How does a small protein grip a surface where a β-strand offers backbone hydrogen bonds, but nonpolar side chains lie interspersed with charged ones? That is the problem at this site on methylated-DNA--protein-cysteine methyltransferase from Pseudomonadota. All structures and binding effects here are computed, and would need experiments to confirm them.

Target sequence: MNKQSQPLVKLNFESDYGVISLCANETGITHLNFIPQIDSEWQSREVDNQLLENNRVQSSIGSVSEPALEQRASAHLLQAKQELCEYFSGTRRHFDVALAPKGTEFQQQVWHALTELDYGQSCSYADIAMKIARPKAVRAVGTANGANPIAIIVPCHRVIGKNGTLTGYAYGLELKQKLLSLEGLSV

Starting minibinder: SISFGKLNDEEYEEFLEVVRREARKYGYDLSLSLLRKLNPKDGLDMVMEAGERVTYYFRNGAKAVIEPGELVARDANGKVLFEHRK

This is the structural model for those sequences.
């Protein structure tokens, strides 16, 4: 259970913020991405290379050889979808779904620190660097924040510039602004 | 663009063609009239993928499961609407 196993199941659904693609393994959610919506080919064979670069790593589904593992992964996806729907409606501020992001030890430290940010509050990259006891690693924290595989639930959108500037977001600043506004932040 | 929720007639026809193309990847050549048994009124809720299996979940509770050895569509009560095996 300590291994970062491949995602086993993917679930796509539409939200008011865009089409969401979730992936999970038996341990938890491995990916949450916003994907482009194409009229007659929403499961497009050709994904925008620019969007792929911005999403860090396009998730892929591994072979499923055990129904029990698939059932656990599917349960995580359904829980995440329900919790996201509640979040978008404004009735959920914290996520209970299990997470299993793949990454280096440093990335995992940054992402864990991000999950501890409160709904409707923001911080700087320097704040995160201090929180993980790596105050000199501000640039590396920014890189790890941008590599976050689980949007929203690992709330990288809550990291903004010291002057209140949005700085950047893997899915564009407009979406970042919408998420912050949902949470009651004027930026 | 195509929404997962309620679909207009054109969006629904495009969605059925997507399902037909997906089924064809596994050797199933389904007519659109057969696919329309999935009850077009409420639209698509979500799509789940596991290995080579794809499941289309409709907002009315129906679903269509497509995989290499089997294609099965069921209504909200689990009753088979249509199926192909092998």
């Amino acid at each position: 259970m300590n291994k970062q196993s491949q995602p086993l199941v993917k679930l796509n659904f539409e939200s008011d913020y865009g089409v969401i693609s979730l992936c999970a393994n038996e341990t938890g959610i491995t990916h949450l991405n916003f994907i482009p919506q194409i009229d007659s080919e929403w499961q497009s064979r050709e994904v925008d290379n620019q969007l792929l670069e911005n999403n860090r790593v396009q998730s892929s589904i591994g072979s499923v050889s055990e129904p029990a593992l698939e059932q656990r992964a599917s349960a995580h996806l359904l829980q995440a979808k329900q919790e996201l729907c509640e979040y978008f409606s404004g009735t959920r501020r914290h996520f209970d779904v299990a997470l299993a992001p793949k990454g280096t030890e440093f990335q995992q430290q940054v992402w864990h620190a991000l999950t501890e940010l409160d709904y409707g509050q923001s911080c700087s990259y320097a704040d995160i660097a201090m929180k993980i006891a790596r105050p000199k690693a501000v640039r590396a924290v920014g890189t790890a924040n941008g590599a976050n595989p689980i949007a929203i639930i690992v709330p990288c959108h809550r990291v903004i510039g010291k002057n209140g500037t949005l700085t950047g977001y893997a899915y564009g600043l407009e979406l970042k602004q919408k998420l912050l506004s949902l949470e009651g932040l004027s930026v | 663009s195509i929404s997962f929720g309620k679909l207009n007639d054109e969006e629904y026809e495009e969605f059925l063609e997507v399902v037909r193309r997906e089924a064809r990847k596994y050797g199933y050549d389904l007519s659109l009239s057969l696919l329309r048994k999935l009850n077009p009124k409420d639209g698509l809720d979500m799509v789940m993928e596991a290995g080579e299996r794809v499941t289309y979940y409709f907002r009315n509770g129906a679903k269509a499961v497509i995989e290499p050895g089997e294609l099965v569509a069921r209504d909200a009560n689990g009753k088979v609407l249509f199926e192909h095996r092998k």

Each mutant is made from, and compared with, the best design so far, called the incumbent. Residues belong to the binder unless marked as the target's.

What follows from Val47 to Ile, at a first-strand residue whose backbone pairs with target Asn12, together with Gly69 to Lys in a noncontacting loop? Predicted binding is improved, and both substitutions are kept. In a shifted pose, Ile47 retains the pairing and reaches target Ile38. Its extra carbon plausibly buries more nonpolar surface, although Lys69 may contribute.

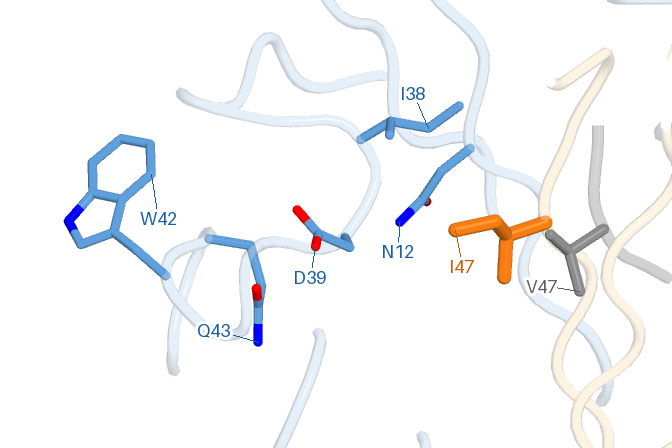
Val47 to Ile near target Asn12 and Ile38, with the old side chain gray, the new orange and target residues blue. Each close-up shows one of several predicted models, with close polar atoms joined by dashes; the discussion ignores those that don't recur across predictions.

Loop residue Ile2 grazes target Glu14 and Ile38, while helical Glu22 has no lasting partner. How do Ile2 to Leu and Glu22 to Ala fare? Computed binding goes up, making this the incumbent. Leu2 brushes target Glu14 and Ala22 brushes target Asp39, contacts too faint to explain the gain.

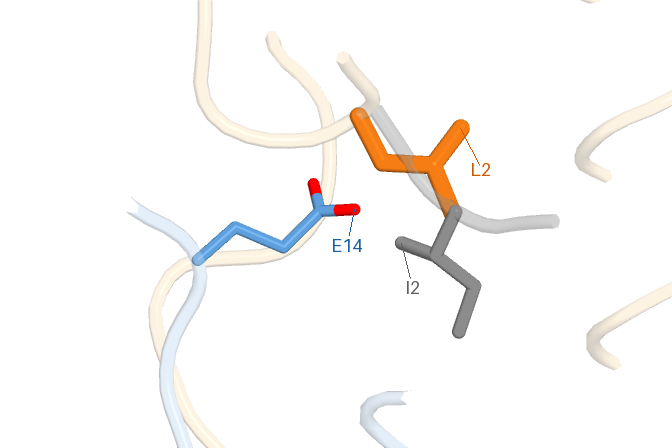
Ile2 to Leu beside target Glu14, with the old binder superimposed on the new pose.

Glu49 pairs its backbone with target Lys10, and second-strand Tyr56 skims target Asp39. What about Glu49 to Ile with Tyr56 to Phe? The calculation strongly disfavors them. Ile49 keeps the pairing and lies against target Lys10, but the binder shifts and Leu44 and Ile47 leave target Ile38, a likely cost.

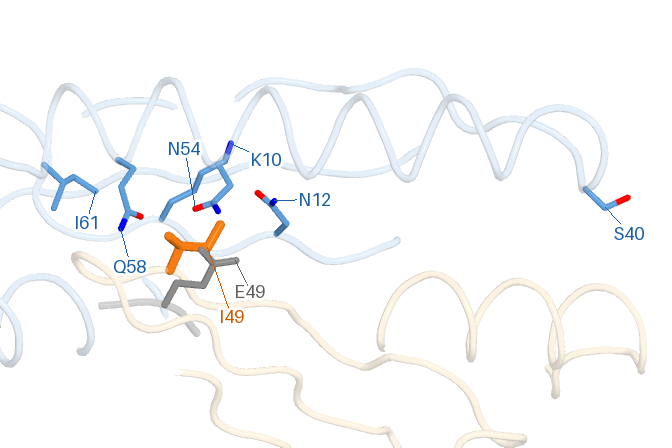
Glu49 to Ile near target Lys10 and Asn12.

What happens with Leu44 to Gln, in a loop resting on target Ile38, plus Tyr56 to His, beside target Asp39? Predicted binding is greatly reduced. The new side chains only graze target Trp42 and Gln43, respectively, and Ile47 also loses target Ile38 as the pose moves. A polar amide probably covers that nonpolar spot poorly.

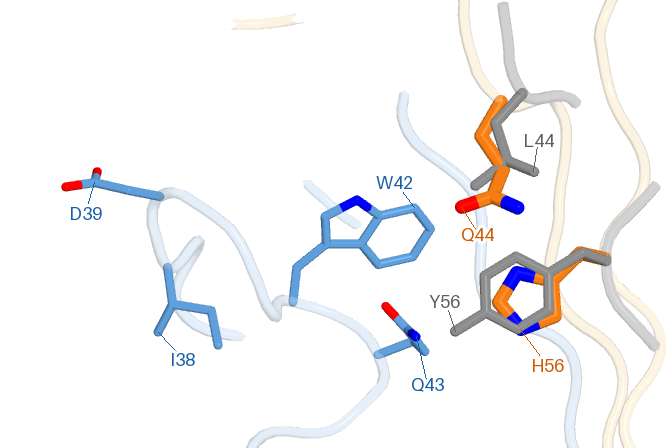
Leu44 to Gln and Tyr56 to His near target Ile38, Asp39, Trp42 and Gln43.

In the helix, Phe15 makes no lasting target contact and Ala22 just reaches target Asp39. What do Phe15 to Leu and Ala22 to Glu do? The calculation favors this mutant, which becomes the incumbent. Neither new residue holds the target, but Ser3, Phe4 and Val18 settle against target Glu14, Ser15 and Asp39, respectively. The benefit may be indirect, through repacking within the binder.

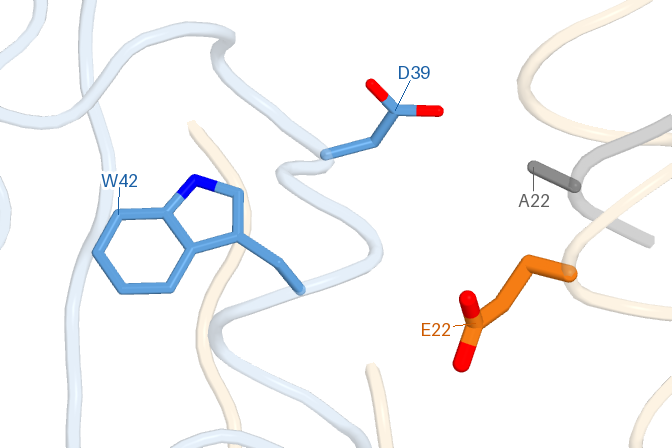
Ala22 to Glu near target Asp39 and Trp42.

Glu49 now also forms a salt bridge with target Lys10, and Ala50 sits against target Val9 and Glu70. How do Glu49 to Leu and Ala50 to Lys compare? Computed binding goes down sharply. Local packing and backbone pairing survive, but the bridge disappears and the shifted binder loses several N-terminal contacts. Lost charge pairing, added bulk or both could be responsible.

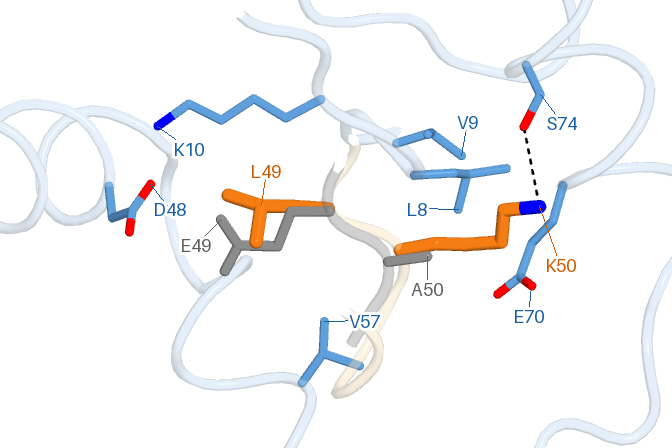
Glu49 to Leu and Ala50 to Lys near target Val9, Lys10 and Glu70.

Helical Arg21 forms a salt bridge with target Asp39, whereas third-strand Ala62 lies off the interface. What comes of Arg21 to Glu with Ala62 to Val? Predicted binding is reduced. Neither replacement engages the target, and swapping an attractive charge for a repulsive one is the likeliest cause.

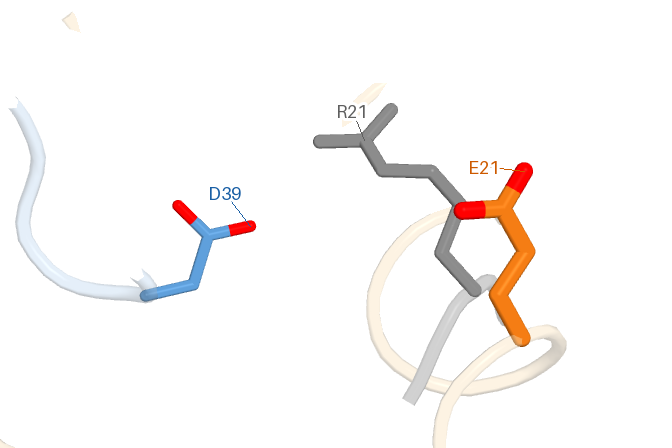
Arg21 to Glu beside target Asp39.

And if Arg21 to Glu instead accompanies Ser1 to Met, at a residue hydrogen-bonded to target Glu14? This too is disfavored by the calculation. Both polar contacts vanish, and the pose changes, taking Val18 off target Asp39. The shared substitution casts suspicion on Glu21, without isolating it.

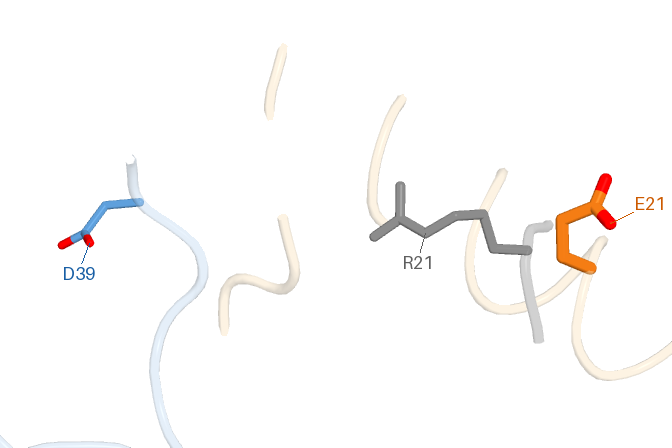
Arg21 to Glu in this mutant, with target Asp39.

Met46 nestles among target Leu11, Leu78 and Lys81, and second-strand Arg53 pairs its charge with target Glu70. What is the effect of Met46 to Phe and Arg53 to Tyr? Computed binding goes down. Phe46 keeps the same neighbors, while Tyr53 offers target Glu70 only a hydrogen bond and Ala50 loses touch with that residue. The missing salt bridge seems the likelier cost.

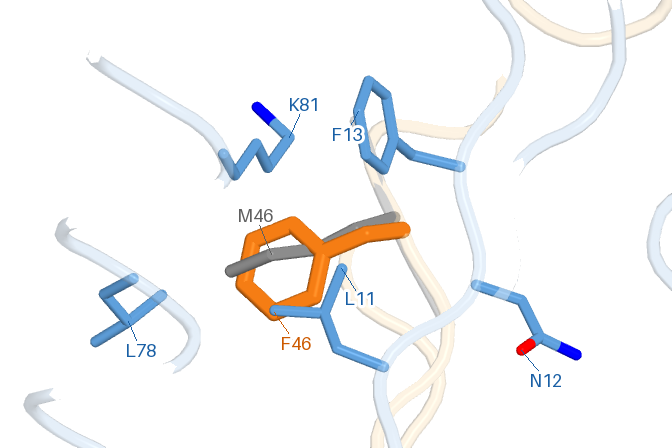
Met46 to Phe among target Leu11, Leu78 and Lys81.

With Ile47 against target Ile38, and Ala50 against target Val9 and Glu70, where do Ile47 to His and Ala50 to Trp lead? Predicted binding is much reduced. His47 gives up target Ile38 for another hydrogen bond to target Asn12. Trp50 keeps alanine's partners, but its bulk may drive the accompanying shift in pose.

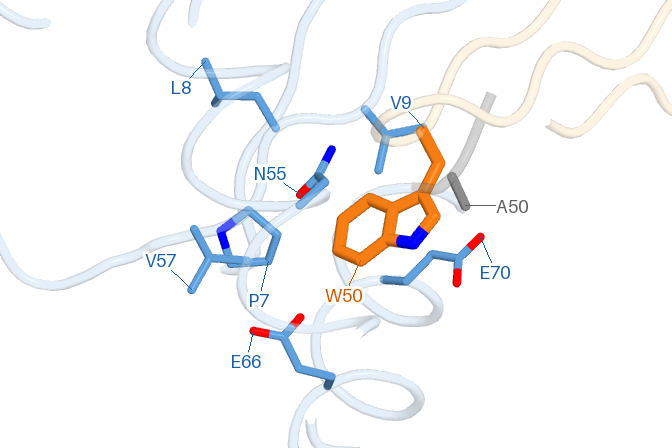
Ala50 to Trp near target Val9 and Glu70.

Leu2 and Glu49 make backbone hydrogen bonds to target Glu14 and Lys10, respectively. What results from Leu2 to Glu with Glu49 to Pro? The mutant is heavily disfavored by the calculation, which cannot place it reliably on the target. Proline lacks an amide hydrogen and constrains the backbone, so disrupted strand pairing is a reasonable guess.

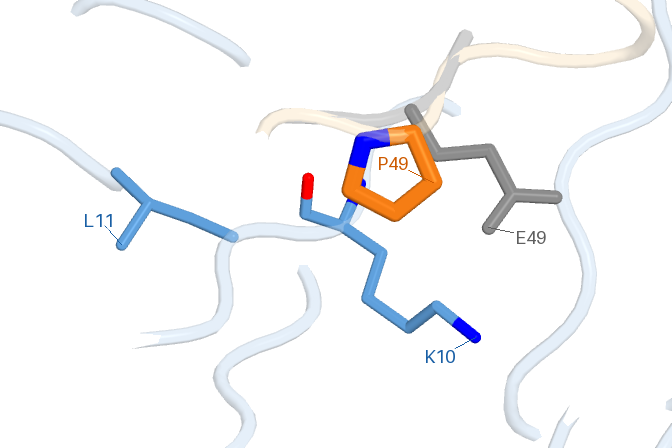
Glu49 to Pro near target Lys10 and Leu11, with the mutant superimposed on the incumbent's pose.

How about Ile47 to Arg and Glu49 to Asp, at the side chains meeting target Ile38 and Lys10? Computed binding goes down. Arg47 leaves target Ile38 for target Gln43 and approaches the like charge of target Arg45. Asp49 keeps the backbone pairing but not the salt bridge, perhaps because it is too short.

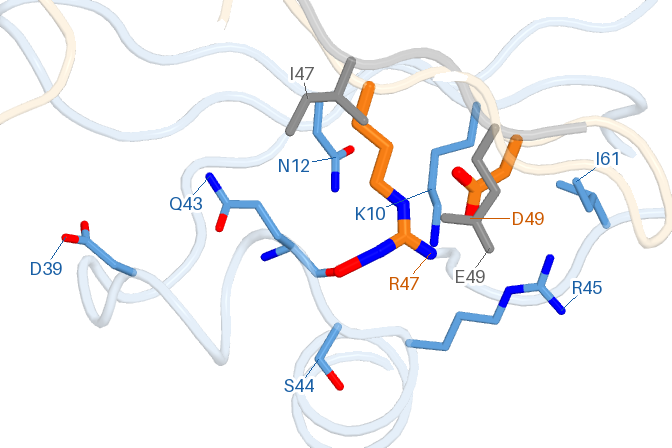
Ile47 to Arg and Glu49 to Asp near target Lys10, Gln43 and Arg45.

Ser1 hydrogen-bonds to target Glu14, and Ile47 leans on target Ile38. What do Ser1 to Ala and Ile47 to Leu bring? Predicted binding is reduced. Leu47 preserves isoleucine's contacts, but Ala1 loses the hydrogen bond and Ser3 no longer nestles against target Glu14. The missing hydroxyl may matter, as may leucine's weaker preference for strands.

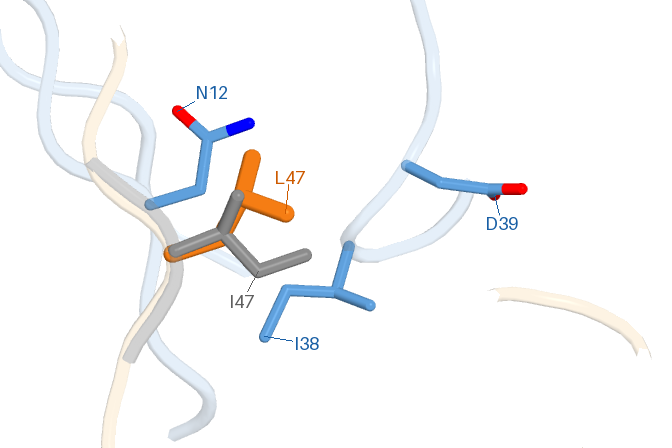
Ile47 to Leu near target Asn12, Ile38 and Asp39.

What of Met46 to Thr and Ile47 to Ser, where the original pair touches target Leu11, Leu78, Lys81 and Ile38? Computed binding drops steeply. Hydrogen bonds form to target Lys81 and Asn12, but contact with target Leu78 and Ile38 is lost, and the displaced binder forfeits Arg21's salt bridge. Small polar groups apparently cannot replace the nonpolar packing.

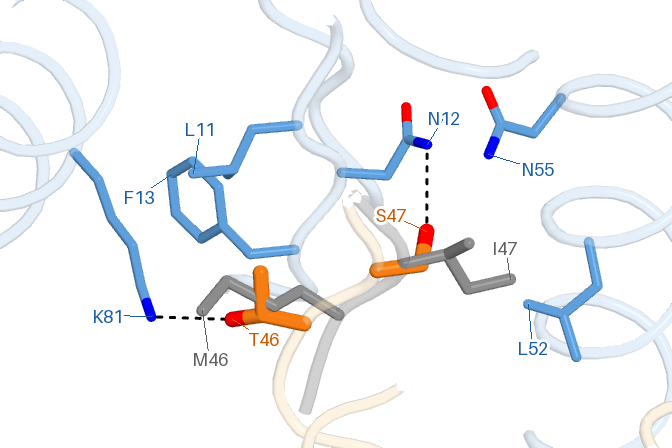
Met46 to Thr and Ile47 to Ser near target Leu11, Asn12 and Lys81, with the old binder superimposed on the new pose.

How does Ile47 to His, beside target Ile38, fare with Ala50 to Leu, beside target Val9 and Glu70? The calculation disfavors it by a wide margin. Those neighbors remain, yet the pose shifts and Arg53 loses its bridge to target Glu70. Crowding at position 50 or polarity at 47 could explain this.

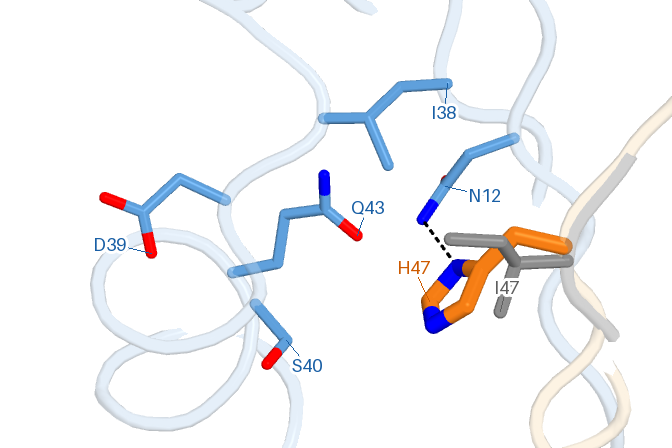
Ile47 to His near target Asn12 and Ile38.

Arg21 bridges to target Asp39, while Met46 contacts target Leu11, Leu78 and Lys81. What follows Arg21 to Tyr with Met46 to Tyr? Predicted binding is essentially unchanged, so the incumbent stays. Tyr46 keeps methionine's partners, and Tyr21 lies against target Gln43 and Ser44, hydrogen-bonding to the latter's backbone. New contacts may offset the salt bridges lost at positions 21 and 49.

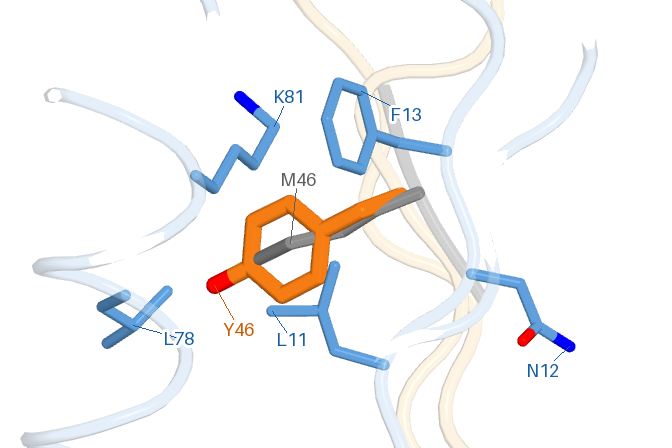
Met46 to Tyr among target Leu11, Leu78 and Lys81.

Helical Val18 rests on target Asp39, and loop residue Glu52 has no regular partner. What do Val18 to Gln and Glu52 to Asp do? Computed binding holds about level, and neither is retained. Gln18 skims target Ile38 and Asp39, while Asp52 stays free. Ser1's hydrogen bond and Glu49's salt bridge lapse without evident cost, which the contacts do not explain.

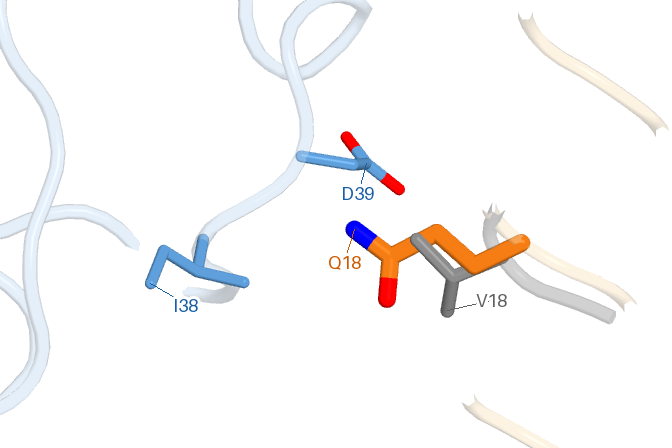
Val18 to Gln near target Ile38 and Asp39.

The best design overall carries Ile2 to Leu, Phe15 to Leu, Val47 to Ile and Gly69 to Lys, with Glu22 restored. Its predicted binding is greatly improved over the start, and its interface is modelled with confidence.

Final sequence: SLSFGKLNDEEYEELLEVVRREARKYGYDLSLSLLRKLNPKDGLDMIMEAGERVTYYFRNGAKAVIEPKELVARDANGKVLFEHRK

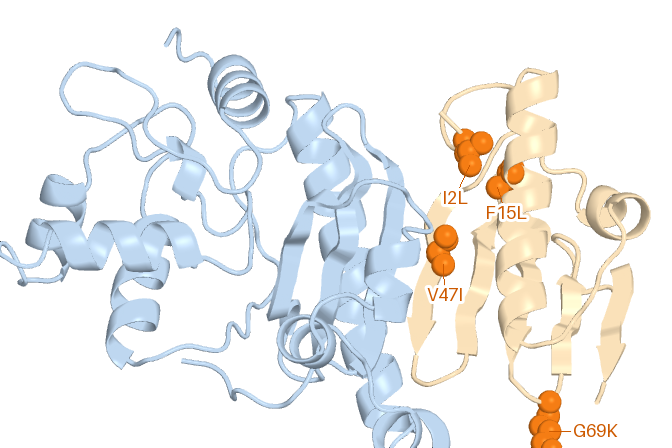
The final complex, with the target pale blue, the binder pale orange and side chains that differ from the start as orange spheres.

Because the substitutions come in pairs, individual preferences remain inferences. The predictions favor a binder strand whose positions 47 and 49 pair with the backbone of target Asn12 and Lys10. Its preferred side chains are a large, mostly nonpolar one at 46 for target Leu11 and Leu78, isoleucine at 47 joining Leu44 on target Ile38, glutamate at 49 and a small alanine at 50.

Around that strand, the modelled interface matches Arg21, Asp45 and Arg53 with target Asp39, Lys81 and Glu70, and the N-terminal loop with target Glu14, though not every polar contact appears essential. The calculation disfavors mutants with polar replacements at 44 or 47, an acid at 21, bulk at 50, or a nonpolar residue, aspartate or proline at 49.